The target was a nucleotidyltransferase domain-containing protein from Alphaproteobacteria, with the sequence: MTNPARSQLDERVRPKAAKHLRQFSREVNGRFPGQVSKILLFGSRARGDAKSKSDYDVAVVMTAIDDRRAVDHQLADLAYPHILAGVHIRPMSVPASALDGGADRPLIANLKRDGLEVGHGP

The starting design was a 64-residue minibinder: MNEELNRLIYKAYTKASRRSKYGEEYALELLYDTILEAAEVAKDDPEEFKEFIKKLKEKLKKIS

In silico complex, binder last:
């Protein structure tokens, strides 16, 4: 699968980081097939005001989350090889329904305002 | 320190560094799970667990 179309992600982060974020997205979709709505970069990296050592905050938006603790542990495990390569991905799960409600939590407000898509479920 | 304990250092750091976004109670539960996993991995080697705790403390200082 080779679709190298340029995106807002490529304009906001360096090529190495974009490659790792896309690979992480593929790994997440492989781990949770049919359960991922979209994968969003947020925070300072998405706004374009990150310092060189800032983490890559990534929200994995999922259609249903039955065991959130297990999912969040598995997401952290998937991020580890990218961290070793210098791309510090900090993932967290977000139920898709949380994005349909009001922005009562700072995370939801950030995702609605600044989220950049780095991956998409089928 | 072995690779599995090193992985758990980064896993714990991820949970602790996201405390305000996860919610404090949930983040502490995830961190606690990770520390228990590390204790089990190192159950036959108290020195390795002491080293894990030392390195985790060093990592966590950078957050607060």
């Amino acid at each position: 699968m080779t679709n190298p179309a340029r995106s807002q992600l490529d304009e906001r982060v360096r090529p190495k980081a974009a490659k790792h974020l896309r690979q992480f997205s593929r790994e997440v979709n492989g781990r949770f097939p049919g359960q991922v709505s979209k994968i969003l970069l947020f925070g300072s990296r998405a706004r374009g005001d990150a310092k060189s050592k800032s983490d890559y905050d990534v929200a994995v938006v999922m259609t249903a989350i039955d065991d959130r603790r297990a999912v969040d542990h598995q997401l952290a495990d998937l991020a580890y090889p990218h961290i070793l390569a210098g791309v510090h991905i900090r993932p967290m799960s977000v139920p898709a329904s949380a994005l349909d409600g009001g922005a009562d939590r700072p995370l939801i407000a950030n995702l609605k305002r600044d989220g950049l898509e780095v991956g998409h479920g089928p | 320190m072995n690779e599995e304990l090193n992985r758990l250092i980064y896993k714990a750091y991820t949970k602790a560094s996201r405390r305000s976004k996860y919610g404090e109670e949930y983040a502490l539960e995830l961190l606690y799970d990770t520390i228990l996993e590390a204790a089990e991995v190192a159950k036959d080697d108290p020195e390795e667990f002491k080293e894990f705790i030392k390195k985790l403390k060093e990592k966590l200082k950078k957050i607060s």

The site combined a helical stretch of the target, from Arg68 to Leu84, with a strand carrying Arg90, Pro91 and Met92 and the nearby loop residue Phe42. In the starting model, the binder's first helix ran from target Tyr80 and Asp77 toward Arg90 and Met92, while its second helix met target Arg68, Arg69, Asp72 and His73. All structures and effects on binding described here were computed, and none has been tested by experiment.

## Mutant 1: R7Y

Arg7, in the binder's first helix, formed a salt bridge with target Asp77 and lay against Tyr80. The R7Y change was predicted to be deleterious, and the mutant could not be placed reliably on the target. Tyrosine has no positive charge to offer Asp77, which probably accounted for the loss. Arg7 was retained.

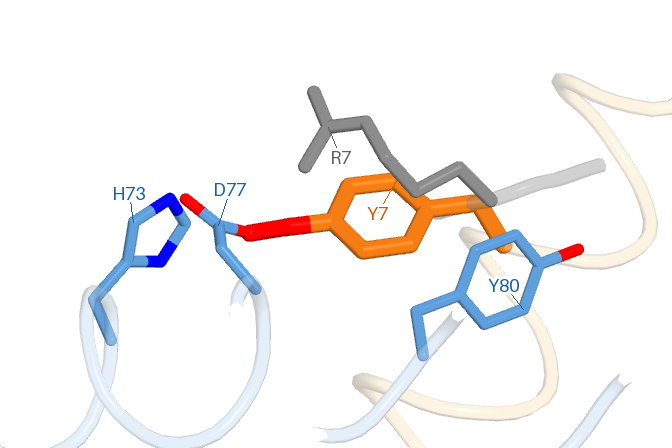
R7Y near target His73, Asp77 and Tyr80, with the old side chain in gray, the new one in orange and target residues in blue. In every panel, a dashed line is a polar contact in that particular model; some don't hold up in repeat predictions, and the text doesn't count them.

## Mutant 2: Y10R

Y10R replaced a first-helix tyrosine that rested on target Tyr80 and Ile83. This mutant scored below the starting design and was dropped. Its binding geometry was uncertain, but a charged guanidinium group was plausibly a poor match for this largely nonpolar patch.

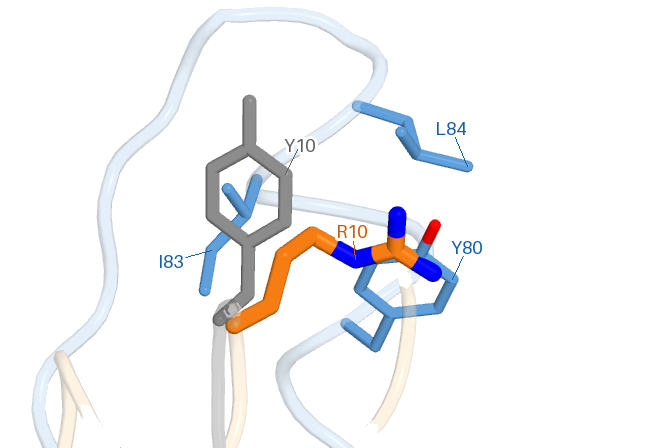
Y10R laid onto the earlier design's pose, beside target Tyr80, Ile83 and Leu84.

## Mutant 3: K11L+Y22N+D33S

K11L+Y22N+D33S altered both interface helices. Binder Lys11 had paired with target Asp77 and touched His73, while Tyr22 had hydrogen-bonded to the target's Pro91 backbone and contacted Met92. In the second helix, Asp33 had formed a salt bridge with target Arg69 and a hydrogen bond with His73.

The combination underperformed the starting design in silico and was not kept. No dependable complex emerged. Removing the charged partners of Asp77 and Arg69 was a possible cause, although the effects of the changes could not be separated.

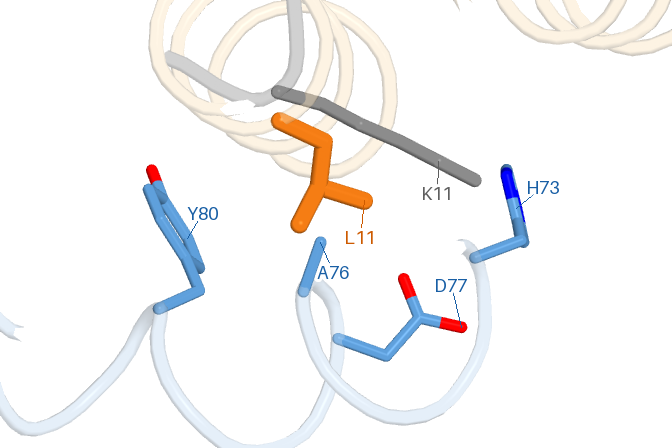
The K11L change with target His73, Ala76, Asp77 and Tyr80.

## Mutant 4: K11T

K11T changed only binder Lys11, the partner of target Asp77 and His73. It was expected to hurt binding, so the starting design stood. The model did not settle on a trustworthy arrangement; threonine, being short and uncharged, presumably could not stand in for the lysine's salt bridge.

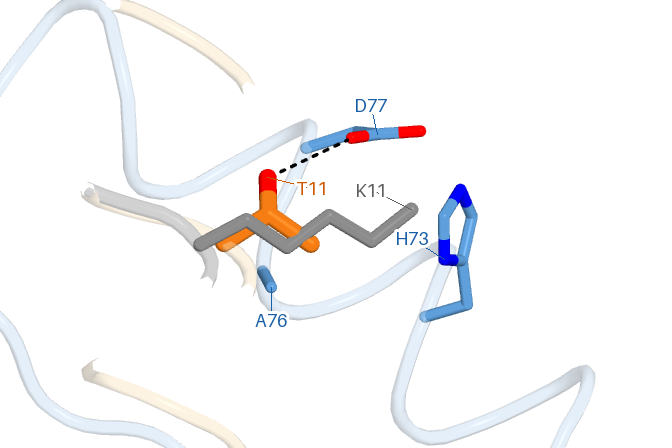
K11T beside target His73, Ala76 and Asp77.

## Mutant 5: E3R+K11E+L30V

E3R+K11E+L30V reversed the charges of binder Glu3, which hydrogen-bonded to target Tyr80, and Lys11, which paired with Asp77. It also shortened Leu30, a second-helix residue lying against target Arg69 and His73. The mutant scored below the starting design and was discarded. Its contacts could not be assigned with confidence. Repulsion between the new Glu11 and target Asp77 was a reasonable suspect, but either other change could have contributed.

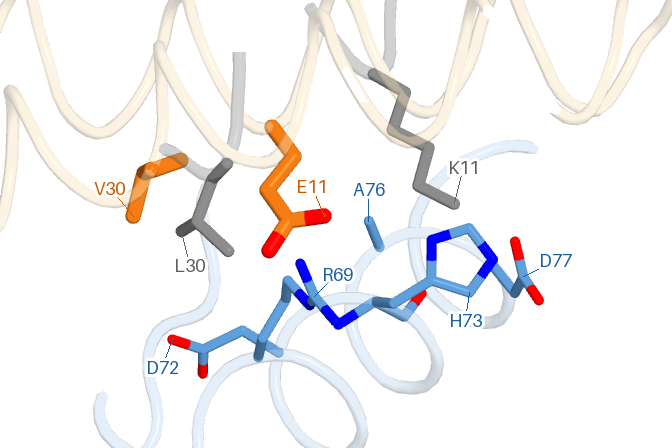
K11E and L30V with target Arg69, Asp72, His73, Ala76 and Asp77.

## Mutant 6: R7W

R7W put tryptophan in place of the binder arginine that contacted target Asp77 and Tyr80. The prediction was deleterious, with no well-defined binding mode, and the starting design was retained. Together with R7Y, this suggested that an aromatic ring near Tyr80 could not make up for the missing charge opposite Asp77.

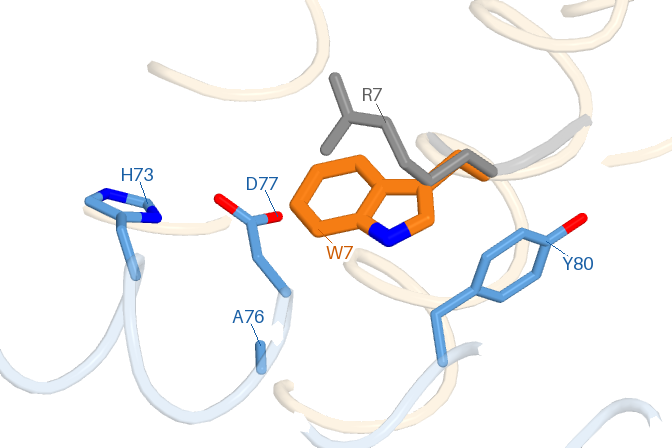
R7W superimposed on the earlier design's pose, with target His73, Ala76, Asp77 and Tyr80.

## Mutant 7: R18M

Binder Arg18, in the first helix, lay against target Arg90, with their positive charges close together. With R18M, the mutant scored far above the starting design and became the best design so far. Met18 kept the contact with Arg90 and also reached target Met92. The gain probably came from relieving charge repulsion while supplying a flexible, nonpolar side chain suited to Met92 and the aliphatic part of Arg90.

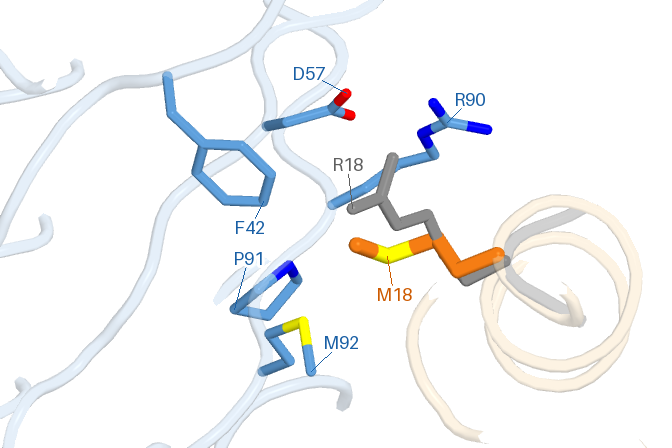
R18M among target Phe42, Asp57, Arg90, Pro91 and Met92.

## Mutant 8: D45N

D45N, made in the R18M design, removed the charge from a binder loop residue that had no persistent contact with the target. The change was predicted to be neutral and was not carried forward. Asn45 likewise made no lasting contact, consistent with a position outside the interface. Binder Glu29 lost its packing against target Arg69, at no apparent cost.

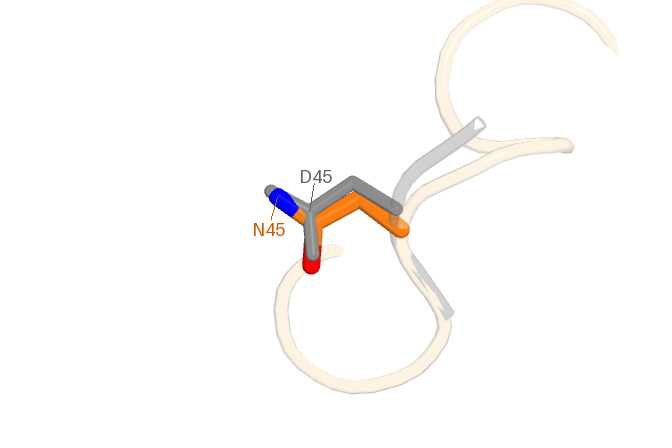
D45N, with no target residue close enough to be drawn.

## Mutant 9: Y10V

In the best design so far, binder Tyr10 touched target Tyr80, Ile83 and His88. Y10V was predicted to be strongly deleterious, and this mutant was set aside. Val10 still met Tyr80 and Ile83 but no longer reached His88. Elsewhere, binder Tyr13 lost a hydrogen bond to target Asp55 and Glu29 lost its packing against Arg69, while binder Lys21 gained a salt bridge to target Asp57. The smaller side chain may have covered less of the patch and altered how the helix sat.

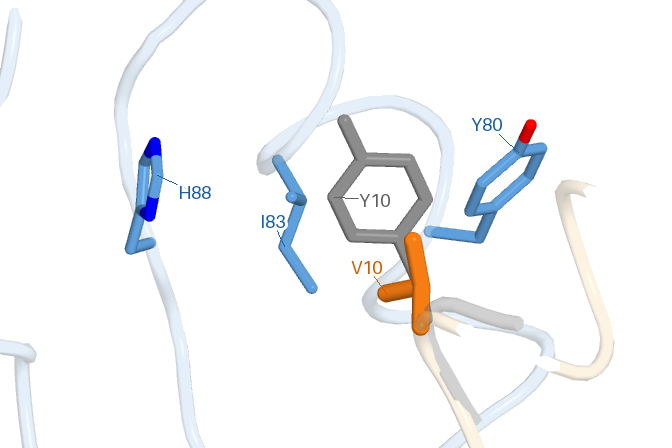
Y10V next to target Tyr80, Ile83 and His88.

## Mutant 10: Y10V+K21I+Y22I

Y10V+K21I+Y22I combined the same valine with changes at the far end of the first helix. There, binder Lys21 had contacted target Phe42 and Met92 while sitting near the positive Arg90, and Tyr22 had touched Met92 and hydrogen-bonded to the Pro91 backbone.

This mutant outperformed the R18M design in silico, and all three changes were carried forward. Ile21 lay against Phe42 and Met92, and Ile22 kept the Met92 contact without the hydrogen bond. Val10 again missed His88, and the same Tyr13 and Glu29 contacts were lost, so those losses did not in themselves prevent a gain. Since Y10V alone had scored far lower, the benefit likely came from one or both isoleucines, which offered nonpolar surface to Met92 and, at position 21, removed a positive charge near Arg90.

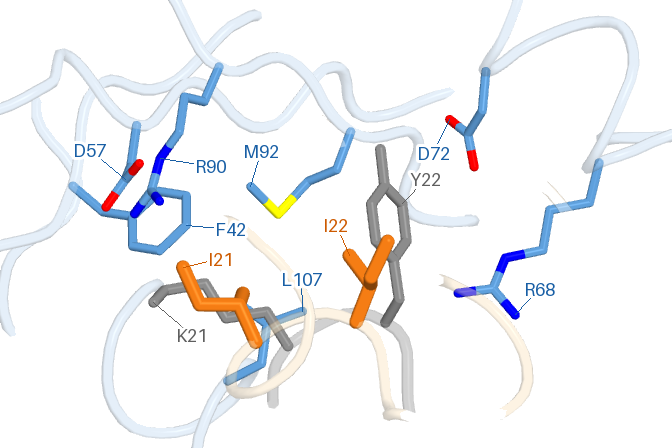
K21I and Y22I with target Phe42, Asp57, Arg68, Asp72, Arg90, Met92 and Leu107.

## Mutant 11: I22D

I22D introduced a carboxylate where binder Ile22 rested on target Met92. The change was expected to hurt, and isoleucine stayed. Asp22 formed a salt bridge with target Arg68, but it also approached the negative Asp72 and gave up the Met92 contact. The new ion pair apparently did not repay the repulsion and lost packing.

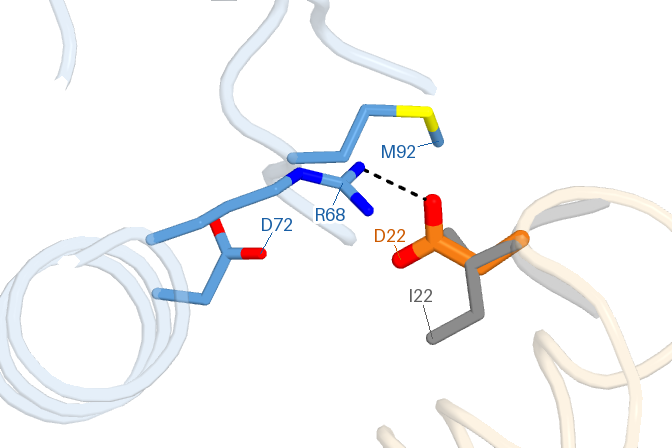
I22D near target Arg68, Asp72 and Met92.

## Mutant 12: D33T

D33T replaced the second-helix aspartate that paired with target Arg69 and hydrogen-bonded to His73. The mutant scored far below the best design so far and was rejected. It had no reliable placement on the target. Threonine can form hydrogen bonds but not a salt bridge, which pointed to the carboxylate as the important feature here.

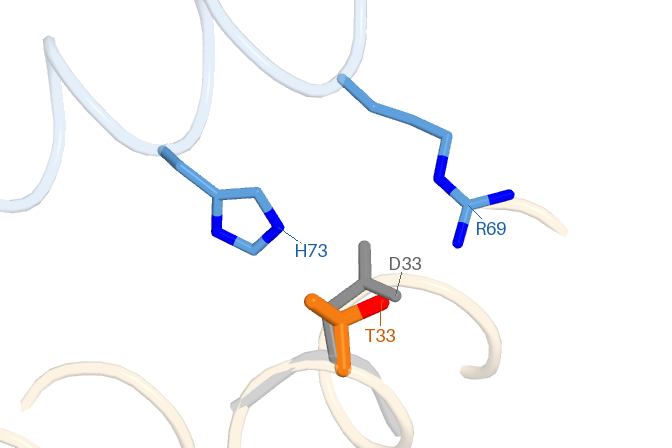
D33T laid onto the earlier design's pose, beside target Arg69 and His73.

## Mutant 13: E3L+K11M+L30M

E3L+K11M+L30M placed nonpolar side chains at positions tested earlier. Binder Glu3 had hydrogen-bonded to target Tyr80, and Leu30 had contacted Arg69 and His73. Binder Lys11 by now hydrogen-bonded to target His73 and touched Ala76, besides pairing with Asp77.

Together the changes were predicted to be strongly deleterious, and none was adopted. The modeled complex was too uncertain to interpret. Loss of the lysine's charge would fit the earlier results at position 11, though this mutant did not isolate it.

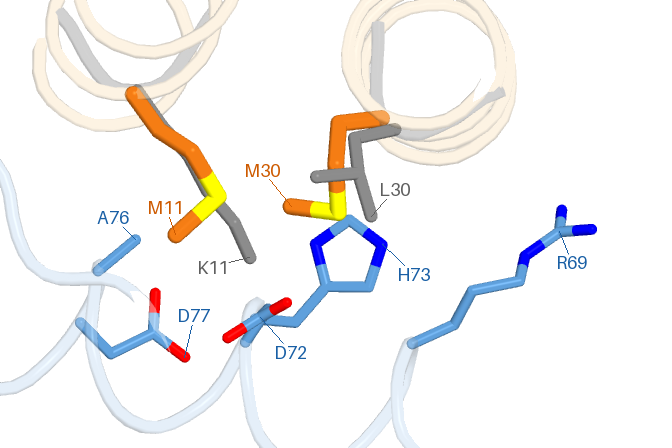
K11M and L30M overlaid on the earlier design's pose, with target Arg69, Asp72, His73, Ala76 and Asp77.

## Mutant 14: K11Y

K11Y exchanged binder Lys11, with its contacts to target His73, Ala76 and Asp77, for an aromatic residue. In silico, the mutant underperformed the best design so far by a wide margin, so lysine was kept. Tyr11 touched Ala76, Asp77 and Tyr80 and hydrogen-bonded to Asp77, but it no longer met His73. The salt bridge from binder Arg7 to Asp77 also disappeared, as did the packing of binder Leu30 and the hydrogen bond of Asp33 with target His73. The ring thus seemed to make its own contacts at the expense of a network spanning both helices.

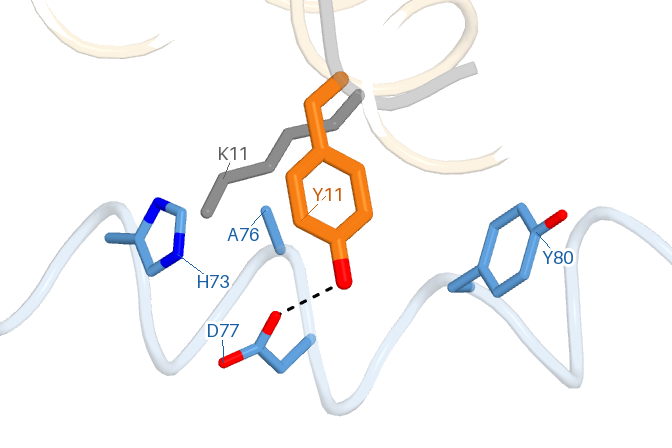
K11Y with target His73, Ala76, Asp77 and Tyr80.

## Mutant 15: R7K

R7K substituted lysine for the binder arginine that paired with target Asp77 and leaned on Tyr80. It scored about level with the best design so far, which kept Arg7. Lys7 preserved both interactions, although binder Lys11 lost its packing against target His73. Set beside the tyrosine and tryptophan results, this implied that positive charge mattered more at position 7 than the particular basic residue.

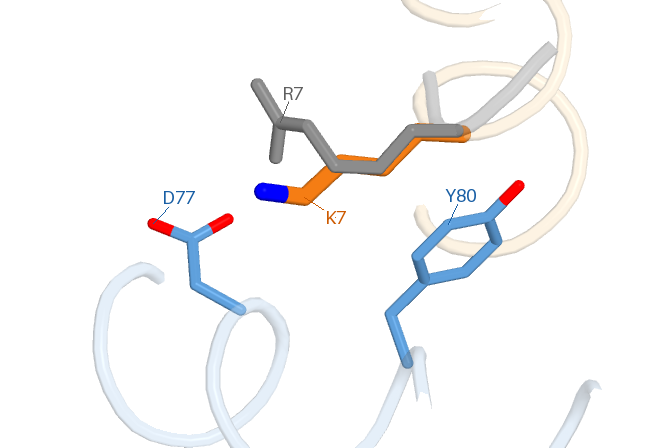
R7K beside target Asp77 and Tyr80.

## Mutant 16: K15F

Binder Lys15, in the first helix, had contacted target His73 in the starting model but only grazed Asp72 and Ala76 in the best design so far. K15F was predicted to be beneficial and was adopted. Phe15 settled against target His73 and Ala76. Its ring probably covered surface that the flexible lysine had used poorly, while leaving the neighboring salt bridges in place.

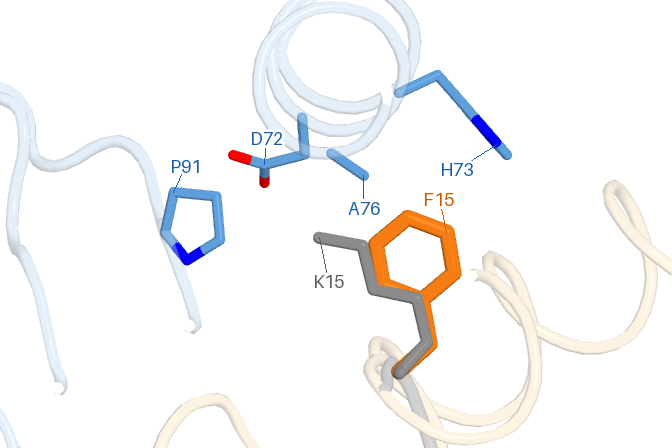
K15F with target Asp72, His73, Ala76 and Pro91.

## Final design and target preferences

The best design overall carried Y10V+K15F+R18M+K21I+Y22I. It scored far above the starting design, and its interface was predicted with confidence.

Its sequence was: MNEELNRLIVKAYTFASMRSIIGEEYALELLYDTILEAAEVAKDDPEEFKEFIKKLKEKLKKIS

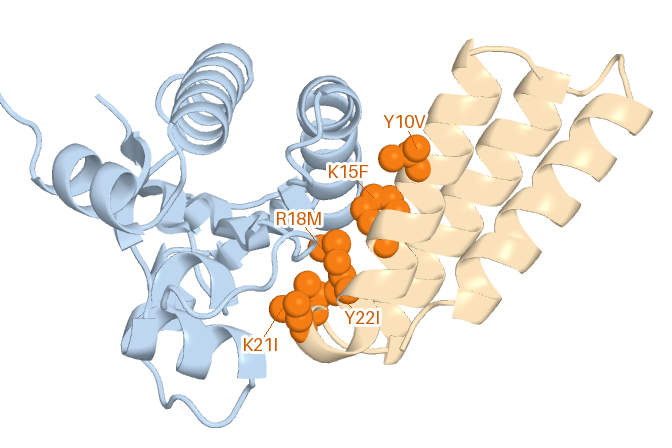
The whole final complex, with the target in pale blue, the binder in pale orange and side chains that differ from the start as orange spheres.

Along the target helix, the predictions favored complementary charges: arginine or lysine at binder position 7 and lysine at 11 opposite target Asp77, and aspartate at 33 opposite Arg69 and His73. Every mutant that removed one of these charges scored lower, including those that offered an aromatic ring instead. A ring was favored at position 15, where phenylalanine covered target His73 and Ala76 without displacing a salt bridge. Binder Tyr26, Glu29 and Leu30 also lined the region around target Arg69, but none was changed on its own.

Toward the target strand, the predictions favored nonpolar side chains around Met92, Phe42 and Leu107: methionine at binder position 18 and, tested together, isoleucines at 21 and 22. Position 10 appeared to need an uncharged residue against target Tyr80 and Ile83, although valine was accepted only alongside the isoleucines and was never shown to improve on tyrosine. The models argued against placing positive charge beside target Arg90, placing aspartate at binder position 22 near target Asp72, or trading the salt bridges to Asp77 and Arg69 for uncharged contacts.